# A minibinder against a polymer-forming cytoskeletal protein

The target was a polymer-forming cytoskeletal protein from Gemmatimonadota.

Target sequence: MAIFSNTPREPEANQMRRRTDHTSLSIIAKDLTVTGDLETEGVVKIEGKVKGVIRAKTQALIAPGALVQGDVHTAEAVVGGRVEGNIHATDRVEVQATAEVQGDVFTRRVVVLEGGSVNGSIKMESARDPKAVPKPEPKPVPELGPKG

Starting binder sequence: SREWVLPPGLRVIRHDDGSFTVENDNLNIHFSGDYELLEQVSPDEVILRARDPNTGETLVMRFYRRDGRWIIELELQ

In silico complex, binder last:
Amino acid sequence: MAIFSNTPREPEANQMRRRTDHTSLSIIAKDLTVTGDLETEGVVKIEGKVKGVIRAKTQALIAPGALVQGDVHTAEAVVGGRVEGNIHATDRVEVQATAEVQGDVFTRRVVVLEGGSVNGSIKMESARDPKAVPKPEPKPVPELGPKG
Amino acid sequence: SREWVLPPGLRVIRHDDGSFTVENDNLNIHFSGDYELLEQVSPDEVILRARDPNTGETLVMRFYRRDGRWIIELELQ
């Protein structure tokens, strides 16, 4: 798609002013509802509602007032809103004072701030459940189809 | 089963199968595992450690107060 004539010199493409060159941030605004799955190599911040699976390689931030109905897969999850589903975070989960988690949490580290609500099991690494869907492959699977 | 009562309202329960529950009015957290030891190290900061004898991994649970609220941290080393 070469529409350079309309927005041709969007310096962003050739300026690299973002400084986010190694981690991107996607934001689901508070008035947005997404039905479907989200996948990013970087960070996602949910301020609205997501009905589906979230896969954020680096970090998932669930803001106060947000709702996620589905599972979350990430390295680090920071939860200030409501999650109805399981959280798989290979490194860390933080449950903030405003958070409501209904489901299981699989991780190596948990921080729970007083006021936060967790109703489910926290399964530290030693209790991996191989009969559940074995989704602890956070590494980018080359399986993505060659596309190239 | 054994039970410890930590800062007001927080109960830590070790079940016969080695699992734990941590609960109060806002929390109902279940830990799966086979841990053998818990300890508390200070009144202003509660640290509990449980070592899995099969893997050698240690669950470290820290309770401390910030801004009049308790913070619970768990880490598997």
């Amino acid at each position: 798609m070469a529409i350079f004539s309309n927005t041709p010199r969007e310096p962003e493409a050739n300026q690299m002013r973002r400084r986010t060159d190694h981690t991107s941030l996607s934001i689901i605004a508070k008035d947005l509802t997404v039905t479907g799955d989200l996948e990013t190599e970087g960070v996602v911040k949910i301020e609205g509602k997501v009905k589906g699976v979230i896969r954020a390689k680096t970090q998932a931030l669930i803001a106060p007032g947000a709702l996620v109905q589905g599972d979350v897969h990430t390295a680090e999850a920071v939860v200030g809103g409501r999650v109805e589903g399981n959280i798989h975070a290979t490194d860390r989960v933080e449950v903030q004072a405003t958070a409501e988690v209904q489901g299981d949490v699989f991780t190596r580290r948990v921080v729970v701030l007083e006021g936060g609500s967790v109703n489910g099991s926290i399964k530290m690494e030693s209790a991996r459940d191989p009969k559940a869907v074995p989704k602890p492959e956070p590494k980018p699977v080359p399986e993505l189809g060659p596309k190239g | 089963s054994r039970e410890w009562v930590l800062p007001p309202g927080l109960r830590v329960i070790r079940h016969d199968d080695g699992s734990f529950t941590v609960e109060n009015d806002n929390l109902n957290i279940h830990f799966s595992g086979d841990y053998e030891l818990l300890e508390q190290v200070s009144p202003d900061e509660v640290i509990l450690r449980a070592r899995d004898p099969n893997t050698g991994e240690t669950l470290v649970m820290r309770f401390y107060r910030r801004d009049g609220r308790w913070i619970i941290e768990l880490e598997l080393q």

Every structure and binding outcome described here was computed by a model, not measured.

## Y35H

Binder Y35, a loop residue, only grazed target M124. With histidine there, the mutant was about as likely to bind, by the model, as the parent sequence (the best design so far), and it was not kept. H35 made no lasting contact, and binder W70 lost its packing against target E114. The tyrosine had probably contributed little.

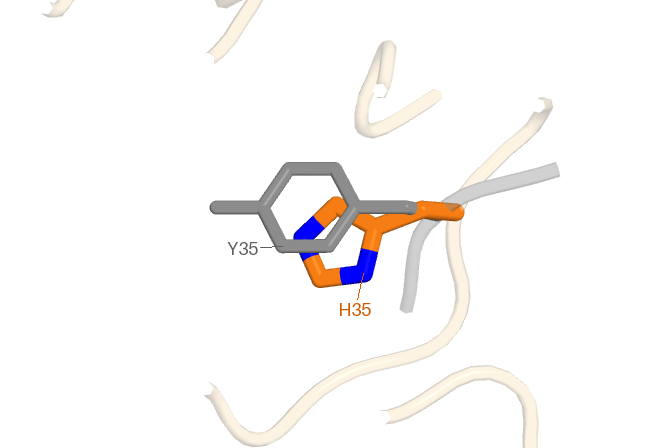
Close-up of Y35H, with no target residue near enough to draw; close-ups show old side chains in gray, new ones in orange and target residues in blue. Dashes in these pictures mark polar contacts in a single prediction; the discussion ignores those that don't recur across predictions.

## L76F

Binder L76, on strand 8, formed a backbone hydrogen bond with target R108 and rested against target M124 and E125. Phenylalanine made predicted binding more likely, and this mutant became the parent sequence. The binder settled differently, with F76 keeping the backbone bond and contacting target R108, K123 and M124. Its broad ring probably suited the methionine and the aliphatic stems of the basic residues.

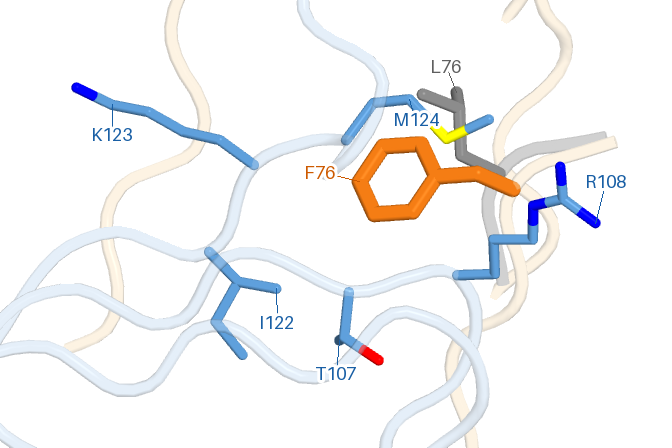
L76F beside target T107, R108, I122, K123 and M124.

## F76E

Glutamate next replaced binder F76, which lay against target R108, K123 and M124. The model judged this mutant far less likely to bind and could not place it reliably, so F76 stayed. Despite the positive charges nearby, the site appeared to need nonpolar surface, which leucine and phenylalanine both supplied.

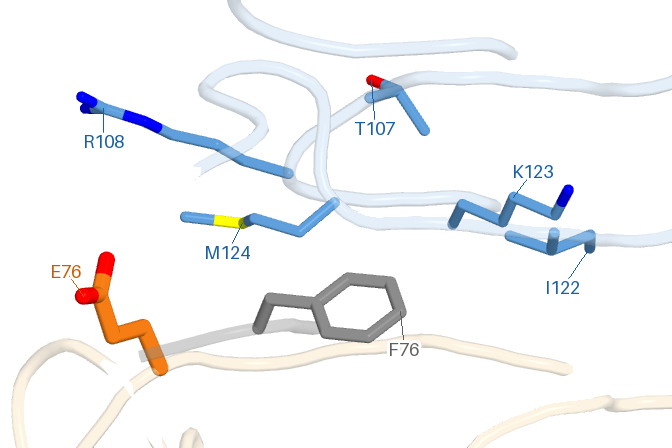
F76E, laid onto the parent pose, with target T107, R108, I122, K123 and M124.

## R69K

Binder R69, on strand 8, brushed target E114. Lysine left the predicted likelihood of binding essentially unchanged, and arginine was retained. K69 lay against E114 in a shifted pose. Both side chains are long and positive, which may explain why either served beside this glutamate.

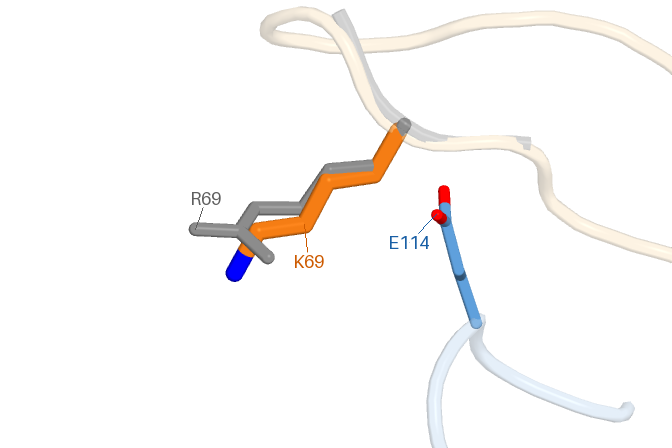
R69K beside target E114.

## L27Y

Binder L27, on strand 4, sat against target S117 and V118. The tyrosine mutant was less likely to bind, by the model, and was set aside. Y27 only skimmed target G116 and S117. As the binder moved, its F76 gained a hydrogen bond to target R108, but its N26 lost hold of target S117 and its N28 lost backbone pairing with target G120. The larger ring probably fitted poorly and disturbed the neighboring strand contacts.

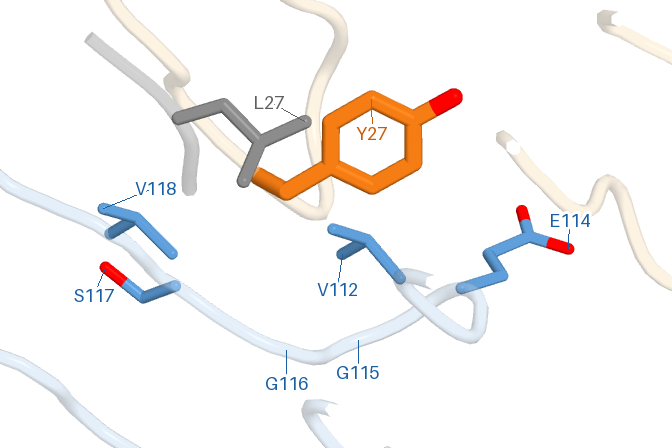
L27Y with target V112 and E114 through V118.

## N26F

Binder N26, in a loop, touched target S117 and made backbone hydrogen bonds with it and target V118. Predicted binding became less likely with phenylalanine, so the parent sequence stood. In the altered pose, F26 leaned on target E114 and G115, its backbone bonds were gone, and binder L27 lost contact with S117. A small polar residue seemed better suited to this glycine-rich target loop.

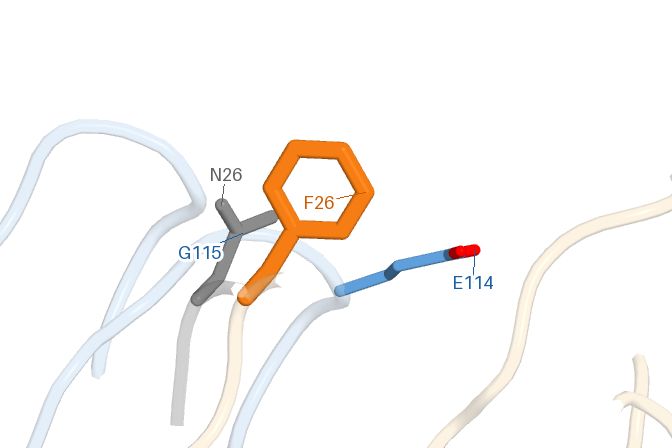
N26F beside target E114 and G115.

## F31R/E75K

Binder F31, on strand 4, rested on target I122, while binder E75, on strand 8, lightly touched target R108 and R109. The double mutant was far less likely to bind, by the model, and was discarded. No dependable complex emerged. Arginine may have brought charge into a hydrophobic contact, and lysine may have been repelled by the target arginines, but their effects could not be separated.

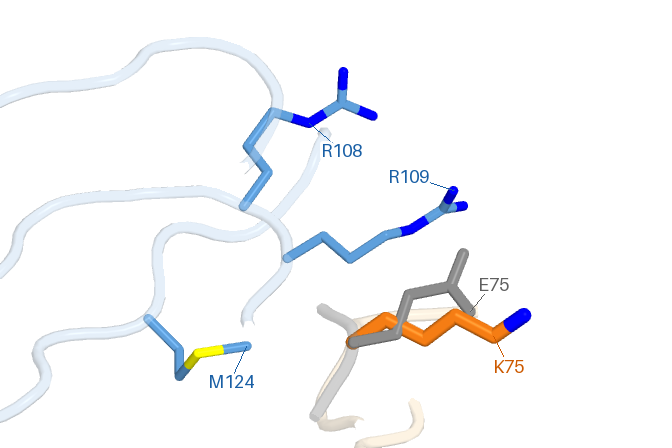
The E75K substitution with target R108, R109 and M124.

## I29H

Binder I29, on strand 4, nestled against target V118 and I122. Histidine sharply lowered the predicted likelihood of binding, and isoleucine was kept. The model found no convincing arrangement for the mutant. A polar ring was probably a poor partner for these aliphatic side chains, and histidine also favors a strand less than isoleucine does.

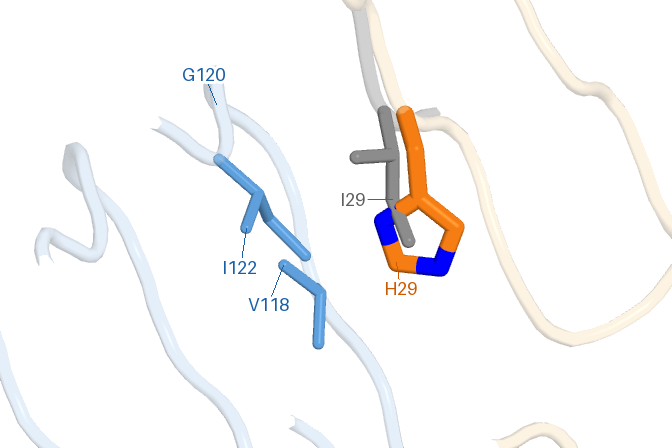
I29H, laid onto the parent pose, with target V118, G120 and I122.

## E73K/L74R

On strand 8, binder E73 contacted target V111, and binder L74 met target V110 through both backbone hydrogen bonding and side-chain packing. The model rated the mutant far less likely to bind, leaving the parent sequence in place. Its position on the target was uncertain. Both substitutions added positive charge near target R108 and R109, and one removed a hydrophobic contact; either or both could have been responsible.

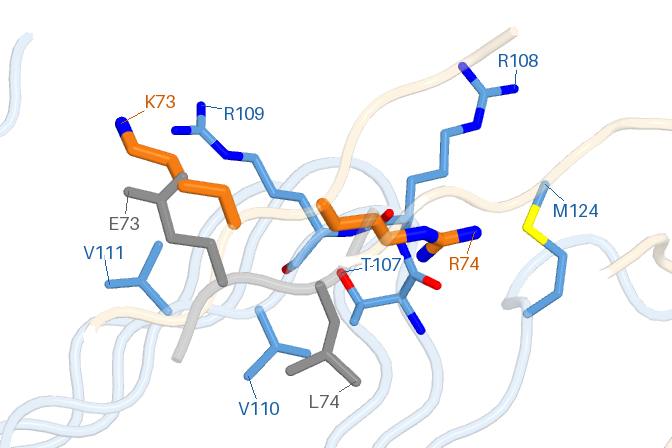
E73K/L74R, laid onto the parent pose, with target T107 through V111 and M124.

## R14F

Binder R14, on strand 2, had no persistent contact with the target. With phenylalanine, the design was less likely to bind, by the model, and was not pursued. F14 reached V141 and P142 in the target's proline-rich tail. The binder shifted, its N28 and H30 losing backbone bonds to target G120 and its I29 losing target V118. The new peripheral contact apparently did not repay the loss of strand pairing.

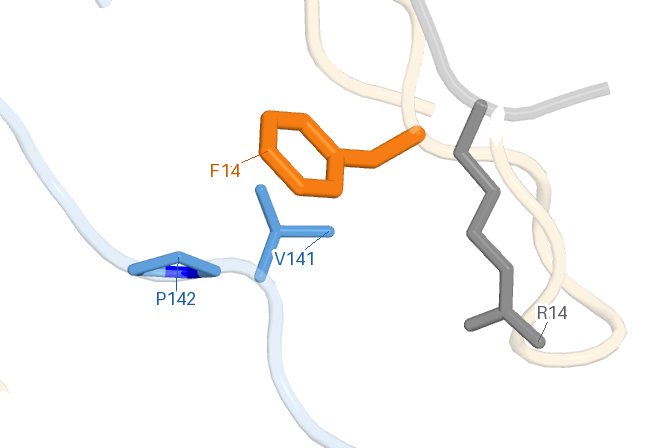
R14F beside target V141 and P142.

## N28G/F76L

Binder N28, on strand 4, paired with the backbone of target V118 and G120 and touched target N119; binder F76 lay against target R108, K123 and M124. Together the substitutions made binding less likely in the prediction, and neither was adopted.

The pose changed. G28 made no stable contact, and binder N26 and L27 came away from target S117. L76 kept its backbone bond and met target M124, E125 and S126, while binder E57 and L74 gained contacts with target S126 and M124, respectively. Flexible glycine may have loosened the strand, but leucine had already proved less favorable at 76, so glycine's share was unclear.

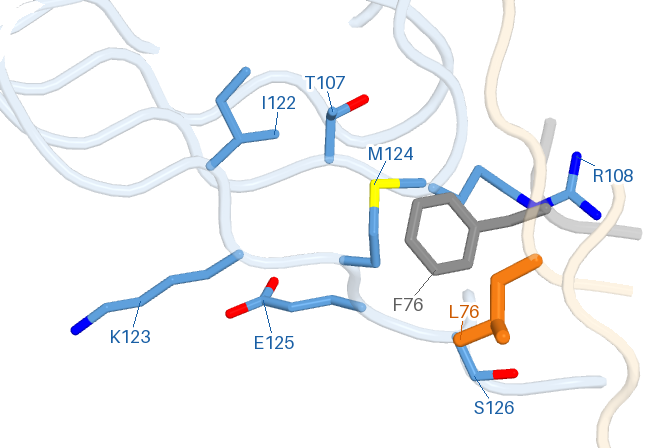
The F76L substitution with target T107, R108 and I122 through S126.

## L74A/E75W

Binder L74 was backbone-bonded to target V110 and lay against its side chain, while binder E75 only brushed target R108 and R109. This mutant was more likely to bind, by the model, and became the parent sequence.

A74 kept the backbone bond but touched target M124, and W75 lay against R109. In the new pose, binder N24 and N26 hydrogen-bonded to target E114, with N26 leaving target S117 and V118. An indole can pair favorably with arginine, although this mutant alone could not assign the gain to either substitution.

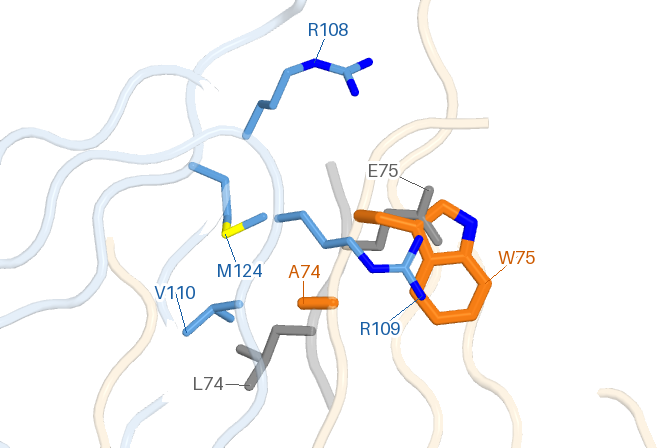
L74A/E75W with target R108, R109, V110 and M124.

## W70K

Binder W70, on strand 8, covered target E114 and hydrogen-bonded to it through the backbone. Lysine reduced the predicted likelihood of binding, so tryptophan remained. K70 preserved those contacts and added a salt bridge to E114, and binder L27 gained contact with target V112. However, binder N26 lost its interactions with target E114 and G115. An exposed ion pair probably could not replace the broad ring and the loop contacts that accompanied it.

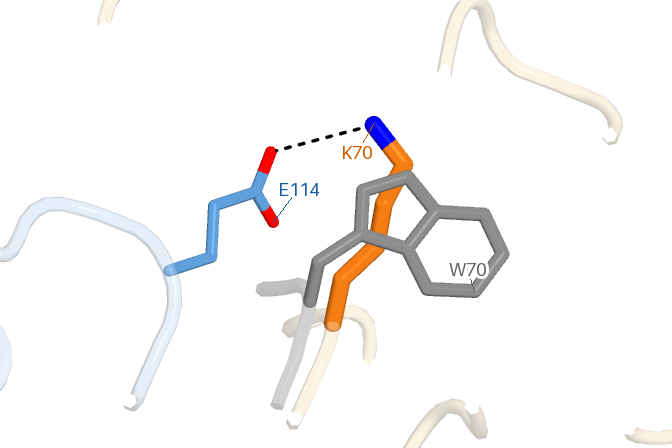
W70K beside target E114.

## I72P

Binder I72, on strand 8, paired with the backbone of target V112. By the model, the proline mutant was far less likely to bind, and it was dropped. It could not be positioned with confidence. Proline lacks an amide hydrogen and distorts strands, so it probably interrupted the pairing between the chains.

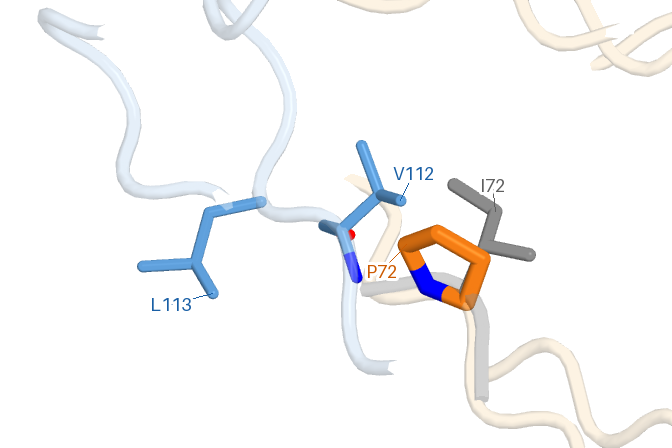
I72P, laid onto the parent pose, with target V112 and L113.

## A74V

Binder A74 was backbone-bonded to target V110 and touched target M124. Valine raised the predicted likelihood of binding and was carried into the parent sequence. V74 kept both interactions and also reached the side chain of V110. Branched and well suited to strands, it probably filled space that alanine had left empty.

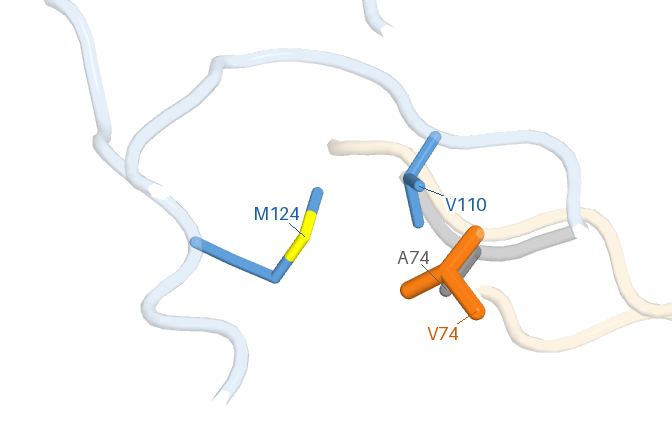
A74V with target V110 and M124.

## W75E

Binder W75 lay against target R109. Restoring glutamate gave a mutant that the model found less likely to bind, so W75 was retained. E75 touched R109 and formed a salt bridge with it, but binder E73 lost its own bridge to that arginine. Binder I29 also lost target V118, and binder R69 its hydrogen bond to target E114. The glutamates may have competed for one partner, whereas tryptophan complemented E73. This suggested that W75 had contributed to the gain from L74A/E75W.

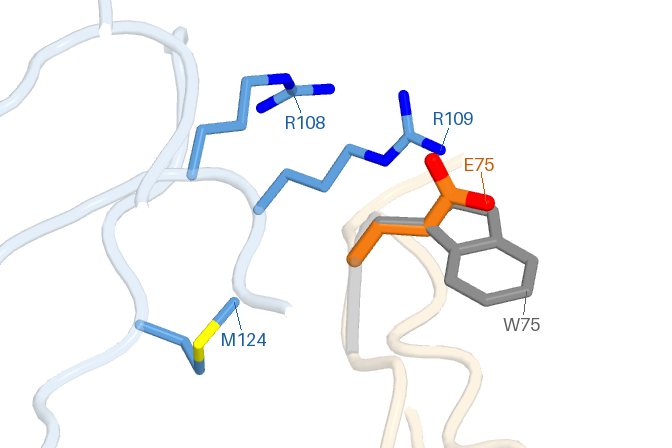
W75E with target R108, R109 and M124.

## The final design and what the target favored

The best design carried L74V/E75W/L76F. It had a confidently predicted interface and was far more likely to bind, by the model, than the starting sequence.

Final binder sequence: SREWVLPPGLRVIRHDDGSFTVENDNLNIHFSGDYELLEQVSPDEVILRARDPNTGETLVMRFYRRDGRWIIEVWFQ

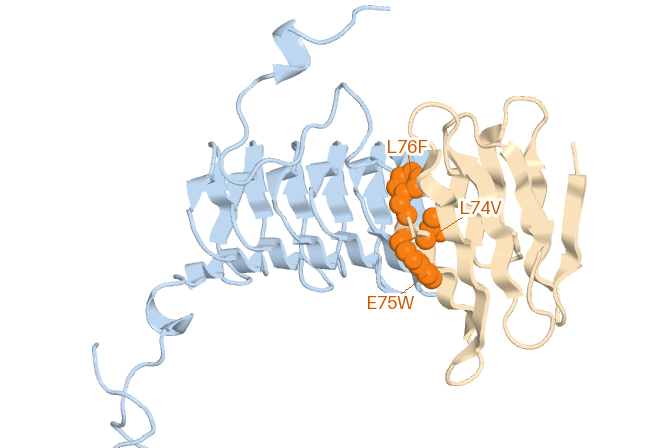
The final complex, with the target pale blue, the binder pale orange and the side chains changed from the start as orange spheres.

The predictions favored backbone pairing along two stretches of the target: binder W70, I72 and V74 with target E114, V112 and V110, and binder H30 and S32 with target I122. Hydrophobic side chains supported this pairing, with binder I29, F31 and V74 covering a patch formed by target V110, V112, V118, I122 and M124. Leucine was preferred to tyrosine at binder position 27, and valine to alanine at 74.

Aromatic residues were favored at binder positions 70, 75 and 76: tryptophans against target E114 and R109, and phenylalanine ending up against target M124, E125 and S126. Asparagine suited binder position 26, near E114, and either arginine or lysine served at 69. Binder E73 formed a salt bridge with target R109, and binder E57 with target R108 and R128, though neither was tested alone.

The predictions argued against proline in the paired strand, polar or charged residues at the hydrophobic contacts, and bulky rings at binder positions 14, 26 and 27. They also cautioned against giving up a tryptophan for a salt bridge, an exchange that made predicted binding less likely at both 70 and 75.